# Fitting a nanobody to acidic loops on a DUF2693 protein

This site on a DUF2693 domain-containing protein from Gualtarvirus poses a mixed chemical problem. Acidic side chains and backbone groups sit beside hydrophobic residues, mostly in loops, so a binder has to cover greasy surface without leaving polar groups buried and unpaired. All structures and outcomes here are computed predictions that only experiments could confirm.

Target sequence: MELTDTQYIHIRELLRATLKSDTCKVVFIKADGTERIIRCTLDFDIIPEEHYPQTNQEQIIESNDKLKRTAIRVFDVDSLGWRSFKPETVVSINGIKTKDLGIF

Starting nanobody: QVQLVESGGGLVQAGGSLRLSCAASGATSSLKYMTWFRQAPGKEREFVAAVLLSNGATTYLPSVKGRFTISRDNAKNTVYLQMSSLKPEDTAVYYCGGTTRRNFLRPSAYDYWGQGTQVTVSS

Predicted structure:
């Protein structure tokens, strides 16, 4: 399903806020069309210090590409490593389907 | 308060198997995670495996995933660590920890610890 820019921003912000609060179960669709389930987090109280990013510089929104849509980088607690997924590929978080969020 | 008692450690040859037990008693209903850590001489405590007590979800140190299995028996308030394909680098004192907090990968989050049980893997 195509997302408008507003829908994309809203979904991305909701996912990131939820991920910052605890370990979450995220279901997303891989490029080959199959589902992947990961337990992941953006809560730095959970992430071990040895896995903190080397630099805390966010990607600066200095890009002239106003339509840039980036993956969310999350810490995967099943592999103890970093993973990425695109917000538009997410089916559900903590059992709540993204299509059931009041942004559509 | 929670008391944790480990058992099952010992000497085993490389490639062998061992099963550790951690019996929990006291106010165990407050615990969120029960977790195994290990500590080799001169090193810091290292996360090994955890189980989320509400739903049984497990997390493993990558170097032990596929060789170790954490499991629980709710009726006995006991958590197990089944270790197989043991290697000399698995030699350590293994500690059972209990926490009410969500930051389960950090030893500093654990309020309750057992006494430890020695595992020695000979080559």

Numbering is sequential along each chain and follows no antibody scheme. Residues belong to the nanobody unless marked as the target's.

At the start, CDR3 residues 102 to 106 lie across the target's Asp45, Ile46, Pro48, Val77 and Leu80. CDR2 meets target Arg39, and Lys32 in CDR1 forms a salt bridge with target Asp22.

## 1. Asn103Trp, Phe104Gln, Arg106Tyr

This CDR3 mutant ranks far lower than the start, and has no reliable pose. It replaces the arginine that hydrogen-bonds to the target's backbone and the ring resting on target Val77, while adding bulk at 103. Any of these could be responsible.

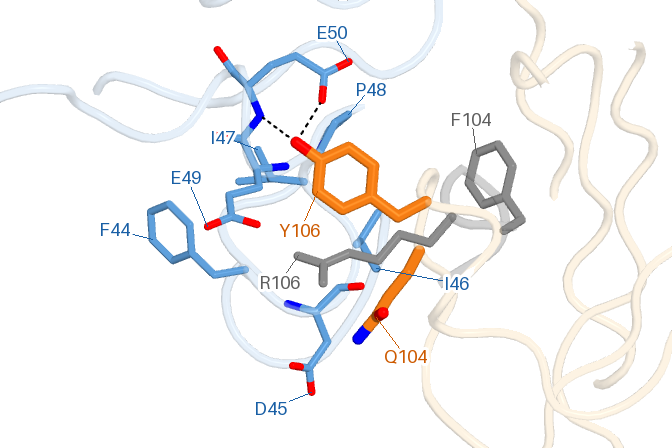
Arg106Tyr and Phe104Gln near target Phe44 to Glu50, with old side chains gray, new ones orange and target residues blue. The close-ups each come from a single predicted structure, whose polar contacts are dashed; only those that persist from model to model count as bonds in the text.

## 2. Ala57Ile, Asn103Ser

The pair ranks higher and becomes the best design so far. Ser103 hydrogen-bonds to the backbone of target Asp45, where asparagine only packed, and Ile57 keeps the CDR2 contact with target Arg39. Leu105 gains target Val77, although framework residues Phe47 and Lys65 lose their contacts. A small hydroxyl side chain may seat CDR3 better, but neither mutation is tested alone.

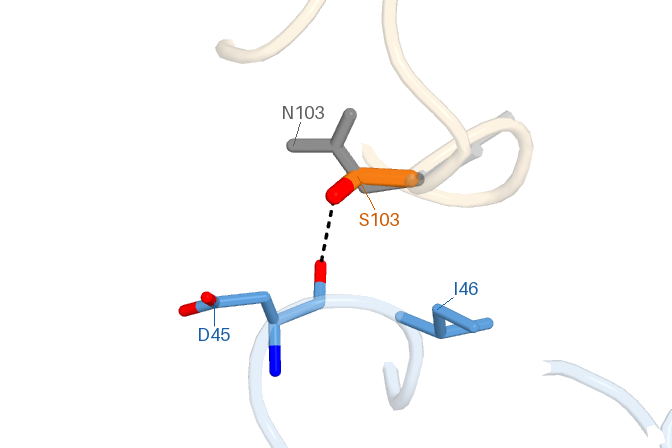
Asn103Ser beside target Asp45 and Ile46.

## 3. Ser29Asp, Lys32Ser

These CDR1 mutations are predicted to weaken binding sharply. Ser29 has no lasting contact and Lys32 now only grazes target Asp22, so contacts explain little, and the mutant cannot be placed reliably. Extra negative charge near an acidic site is one possible cause.

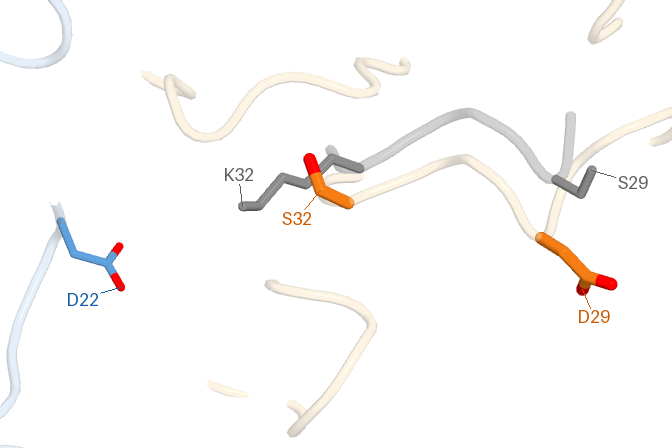
Lys32Ser and Ser29Asp with target Asp22.

## 4. Thr28Ile, Asn55Asp, Arg102Lys

This mutant ranks higher, and all three mutations carry forward. Lys102 keeps arginine's contacts with the target's Ser21 backbone, Asp43 and Ile46, but drops those with its Asp22 and Asp45. Positions 28 and 55 make no persistent contact before or after, leaving the gain unexplained.

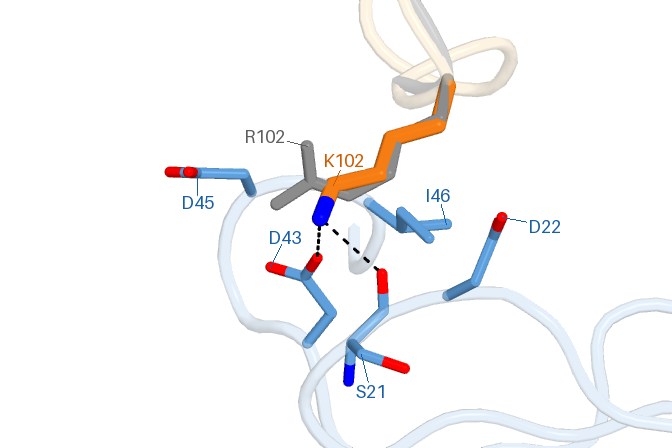
Arg102Lys among target Ser21, Asp22, Asp43, Asp45 and Ile46.

## 5. Ser103Asp, Phe104Ile, Leu105Ile

The combination ranks far below the best design so far, with no dependable pose. Asp103 would put a carboxylate beside target Asp45. The beta-branched isoleucines may also fit poorly where Phe104 and Leu105 cover the target's Ile46, Pro48, Val77 and Leu80.

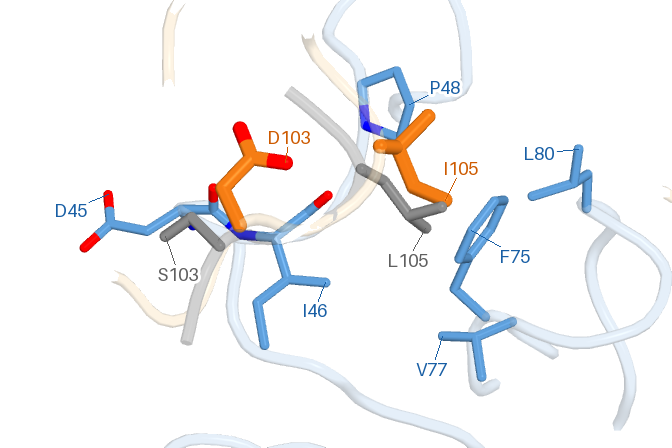
Leu105Ile and Ser103Asp near target Asp45, Pro48, Val77 and Leu80.

## 6. Ile57Tyr, Arg106Ile

Predicted binding is essentially unchanged, and neither mutation is kept. Ile106 trades arginine's backbone hydrogen bonds and salt bridge to target Glu49 for packing against target Ile46 and Pro48. Tyr57 still touches target Arg39 and adds a hydrogen bond to target Asp78. Thr58 and Thr59 lose their bonds to that arginine, with Thr59 turning to target Val77 and Asp78. The gains and losses may cancel.

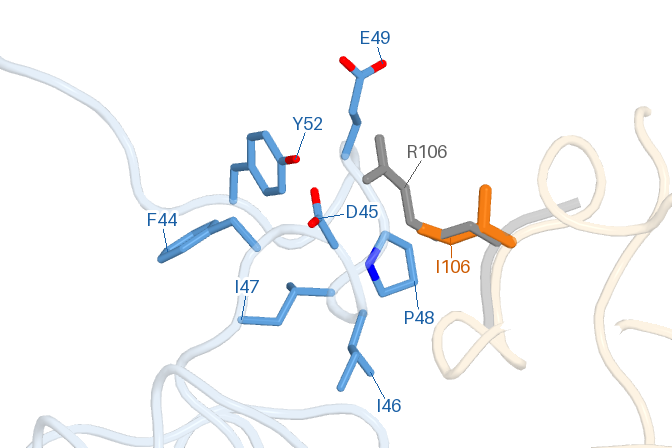
Arg106Ile beside target Ile46, Pro48 and Glu49.

## 7. Phe104Leu, Leu105Glu

A large drop in rank follows these mutations, and the pose becomes uncertain. Leu105 normally nestles against target Pro48, Val77 and Leu80, where burying a glutamate would probably be costly. Losing the neighboring aromatic ring may add to that.

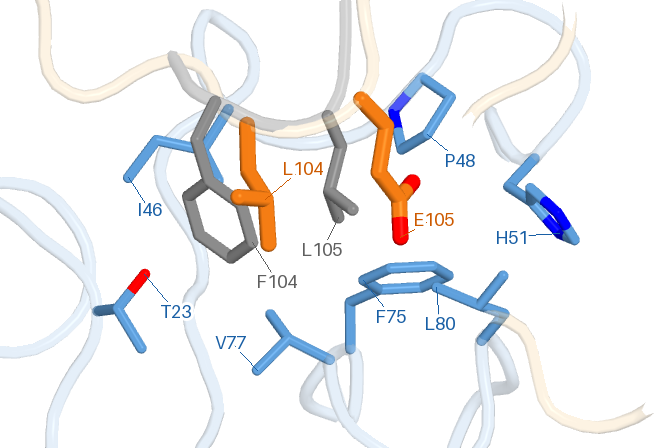
Leu105Glu and Phe104Leu laid onto the earlier pose, near target Ile46, Pro48, Val77 and Leu80.

## 8. Ser103Asn, Leu105Arg, Arg106Pro

Binding is predicted to weaken greatly, and no convincing pose emerges. Arg105 would bring charge to the hydrophobic patch, while Pro106 would constrain the loop and remove arginine's hydrogen-bond donors. Asn103 also replaces the serine that bonds to target Asp45.

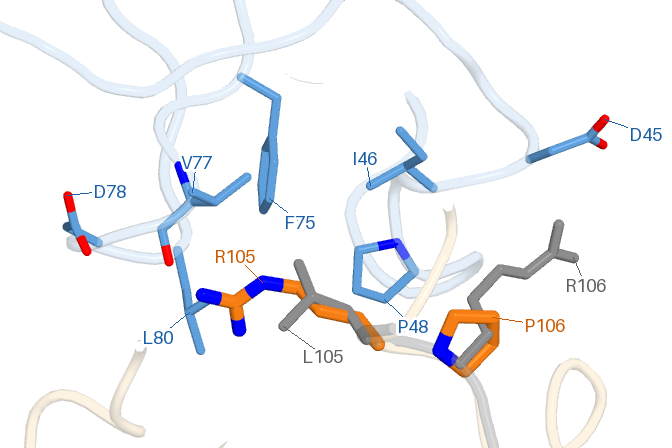
Leu105Arg and Arg106Pro superimposed on the earlier pose, with target Asp45, Pro48, Val77 and Leu80.

## 9. Lys32His, Arg106Asn

This pair ranks much lower. Asn106 still reaches the target's backbone, at Asp45 and Ile47, but loses the salt bridge to target Glu49. His32 makes no stable contact, and Leu105 slips off target Val77. Both mutations remove positive charge, which plausibly matters on this acidic surface.

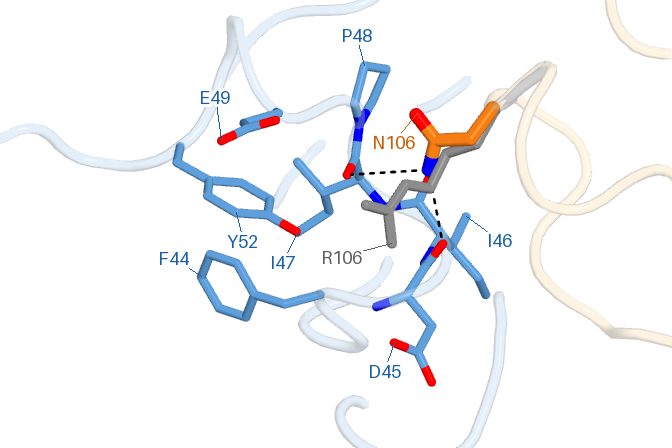
Arg106Asn with target Asp45, Ile47 and Glu49.

## 10. Lys102Tyr, Ser103His, Phe104Ile

The mutant falls far down the ranking and lacks a trustworthy pose. Tyrosine cannot reproduce the salt bridge from Lys102 to target Asp43, histidine may crowd the backbone that Ser103 binds, and isoleucine may cover target Ile46 and Val77 less well.

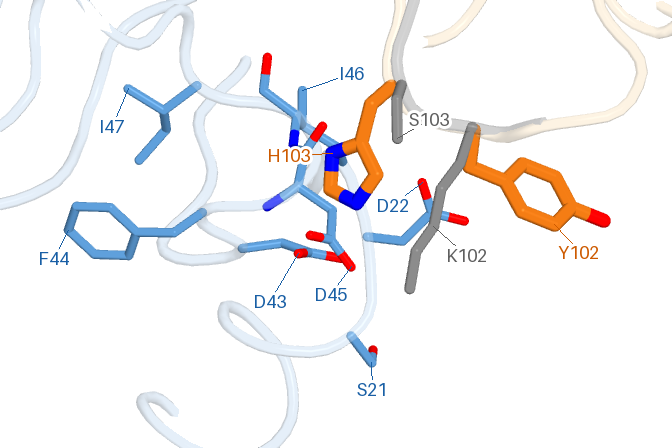
Lys102Tyr and Ser103His placed on the earlier pose, near target Ser21, Asp43 and Asp45.

## 11. Lys32Glu, Ile57Val, Leu105Asp

Together these are predicted to weaken binding severely. With no settled pose, the likely explanations are a carboxylate on the hydrophobic patch at 105 and a charge reversal near target Asp22. Val57 also offers target Arg39 less surface.

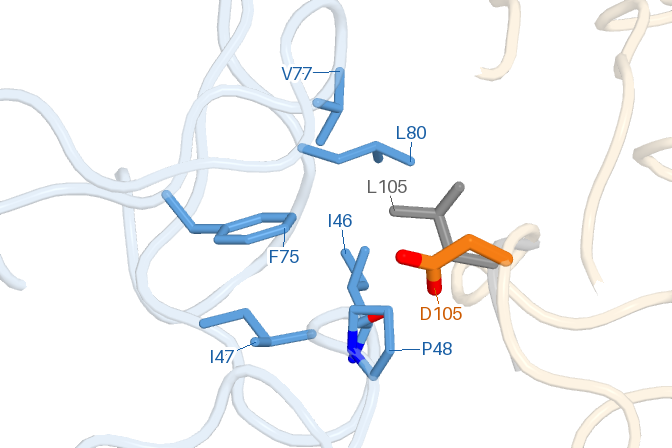
Leu105Asp overlaid on the earlier pose, facing target Pro48, Val77 and Leu80.

## 12. Ser103Ala, Arg106Leu

This mutant ranks lower. Ala103 only brushes target Asp45 and Ile46, and Leu106 simply rests against target Pro48. Both positions lose their polar contacts, and the remaining packing apparently does not compensate.

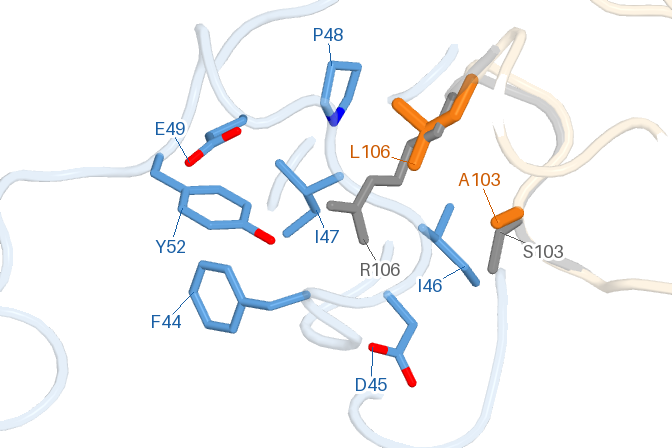
Arg106Leu and Ser103Ala beside target Asp45, Ile46 and Pro48.

## 13. Ile57Gly, Lys102Asn, Phe104Ile

Much weaker binding is predicted for this trio, whose placement is unresolved. Glycine removes the side chain lying against target Arg39, asparagine removes the charge facing target Asp43, and the ring at 104 is gone. Their effects cannot be separated.

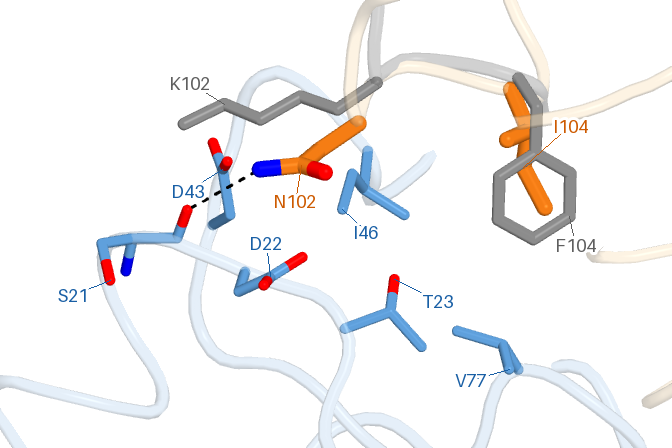
Lys102Asn and Phe104Ile near target Ser21, Asp43, Ile46 and Val77.

## 14. Thr59Ile, Ser103Pro

These mutations rank far lower and give no reliable pose. Each removes a hydroxyl from a hydrogen-bonding residue: Thr59 pairs with target Arg39, and Ser103 with the backbone of target Asp45. Proline may also distort CDR3.

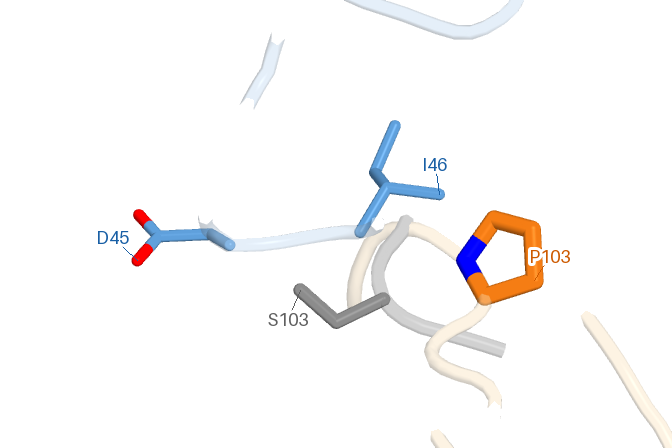
Ser103Pro laid onto the earlier pose beside target Asp45 and Ile46.

## 15. Leu52Arg, Ile57Ser

This CDR2 pair is predicted to weaken binding. Ser57 hardly reaches target Arg39, and position 52 has no lasting contact with either side chain. Arg106 rearranges, gaining hydrogen bonds to target Ile47 and Tyr52 but losing target Glu49. Reduced packing at 57 is a plausible cause.

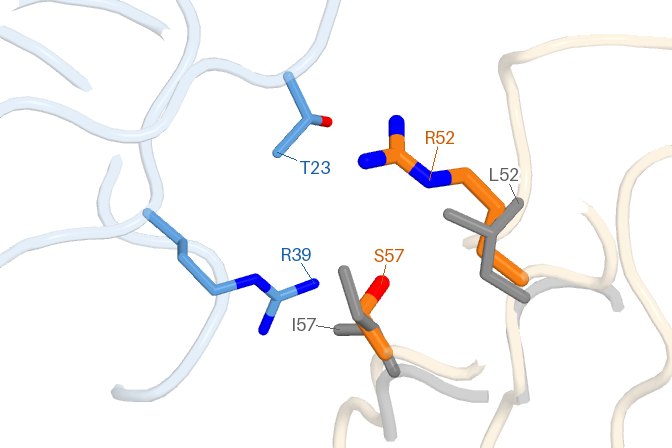
Ile57Ser and Leu52Arg with target Thr23 and Arg39.

## 16. Leu52Arg, Thr99Asn

This pair ranks higher and is kept. Neither position steadily touches the target before or after, so the effect is probably indirect, perhaps through charge or loop shape. Ser103 takes over packing against target Ile46 from Lys102. Arg106 exchanges packing on target Ile47 for hydrogen bonds to that residue's backbone and to target Tyr52. Since Leu52Arg also appears in the previous mutant, Ile57Ser looks the likelier liability there.

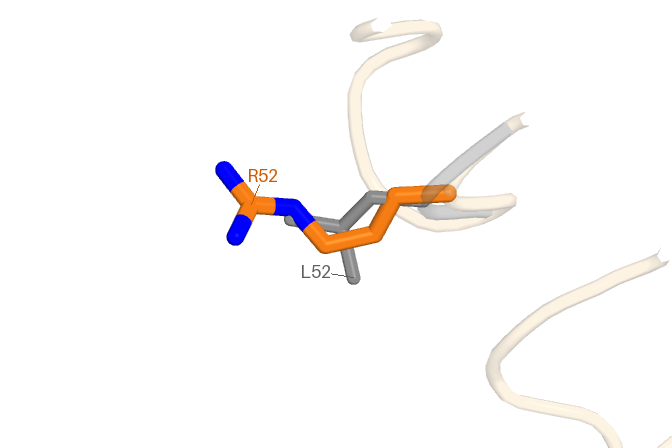
Leu52Arg, with no target residue near enough to draw.

## What this target wants

The best design overall is mutant 16, which ranks far above the start. It carries Thr28Ile, Leu52Arg, Asn55Asp, Ala57Ile, Thr99Asn, Arg102Lys and Asn103Ser.

Final sequence: QVQLVESGGGLVQAGGSLRLSCAASGAISSLKYMTWFRQAPGKEREFVAAVRLSDGITTYLPSVKGRFTISRDNAKNTVYLQMSSLKPEDTAVYYCGGNTRKSFLRPSAYDYWGQGTQVTVSS

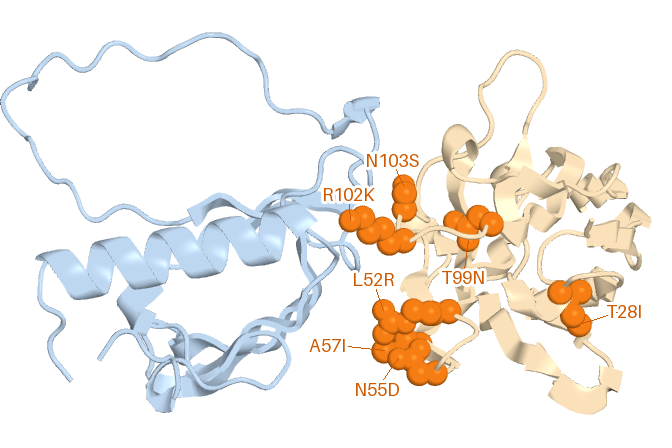
The final complex, with the target pale blue, the nanobody pale orange and side chains changed from the start as orange spheres.

The predictions favor a CDR3 that matches both sides of the site's chemistry. On the polar side, they favor a basic residue at 102 near target Ser21 and Asp22, a small hydrogen-bonding serine at 103 against target Asp45, and arginine at 106 reaching the target's loop backbone and Tyr52. Isoleucine at 106 holds level when paired with Tyr57. On the hydrophobic side, they favor Phe104 and Leu105 over the target's Ile46, Pro48, Val77 and Leu80, with framework Pro62 alongside. In CDR2, they favor a substantial side chain at 57 packed against target Arg39, supported by hydrogen bonds from Thr58 and Thr59.

The predictions disfavor charge at 105, loss of the ring at 104, bulk or acid at 103, proline at 103 or 106, a very small residue at 57, and replacement of Lys32. Each of these changes comes with others, so they are patterns across mutants and are not established for any single position.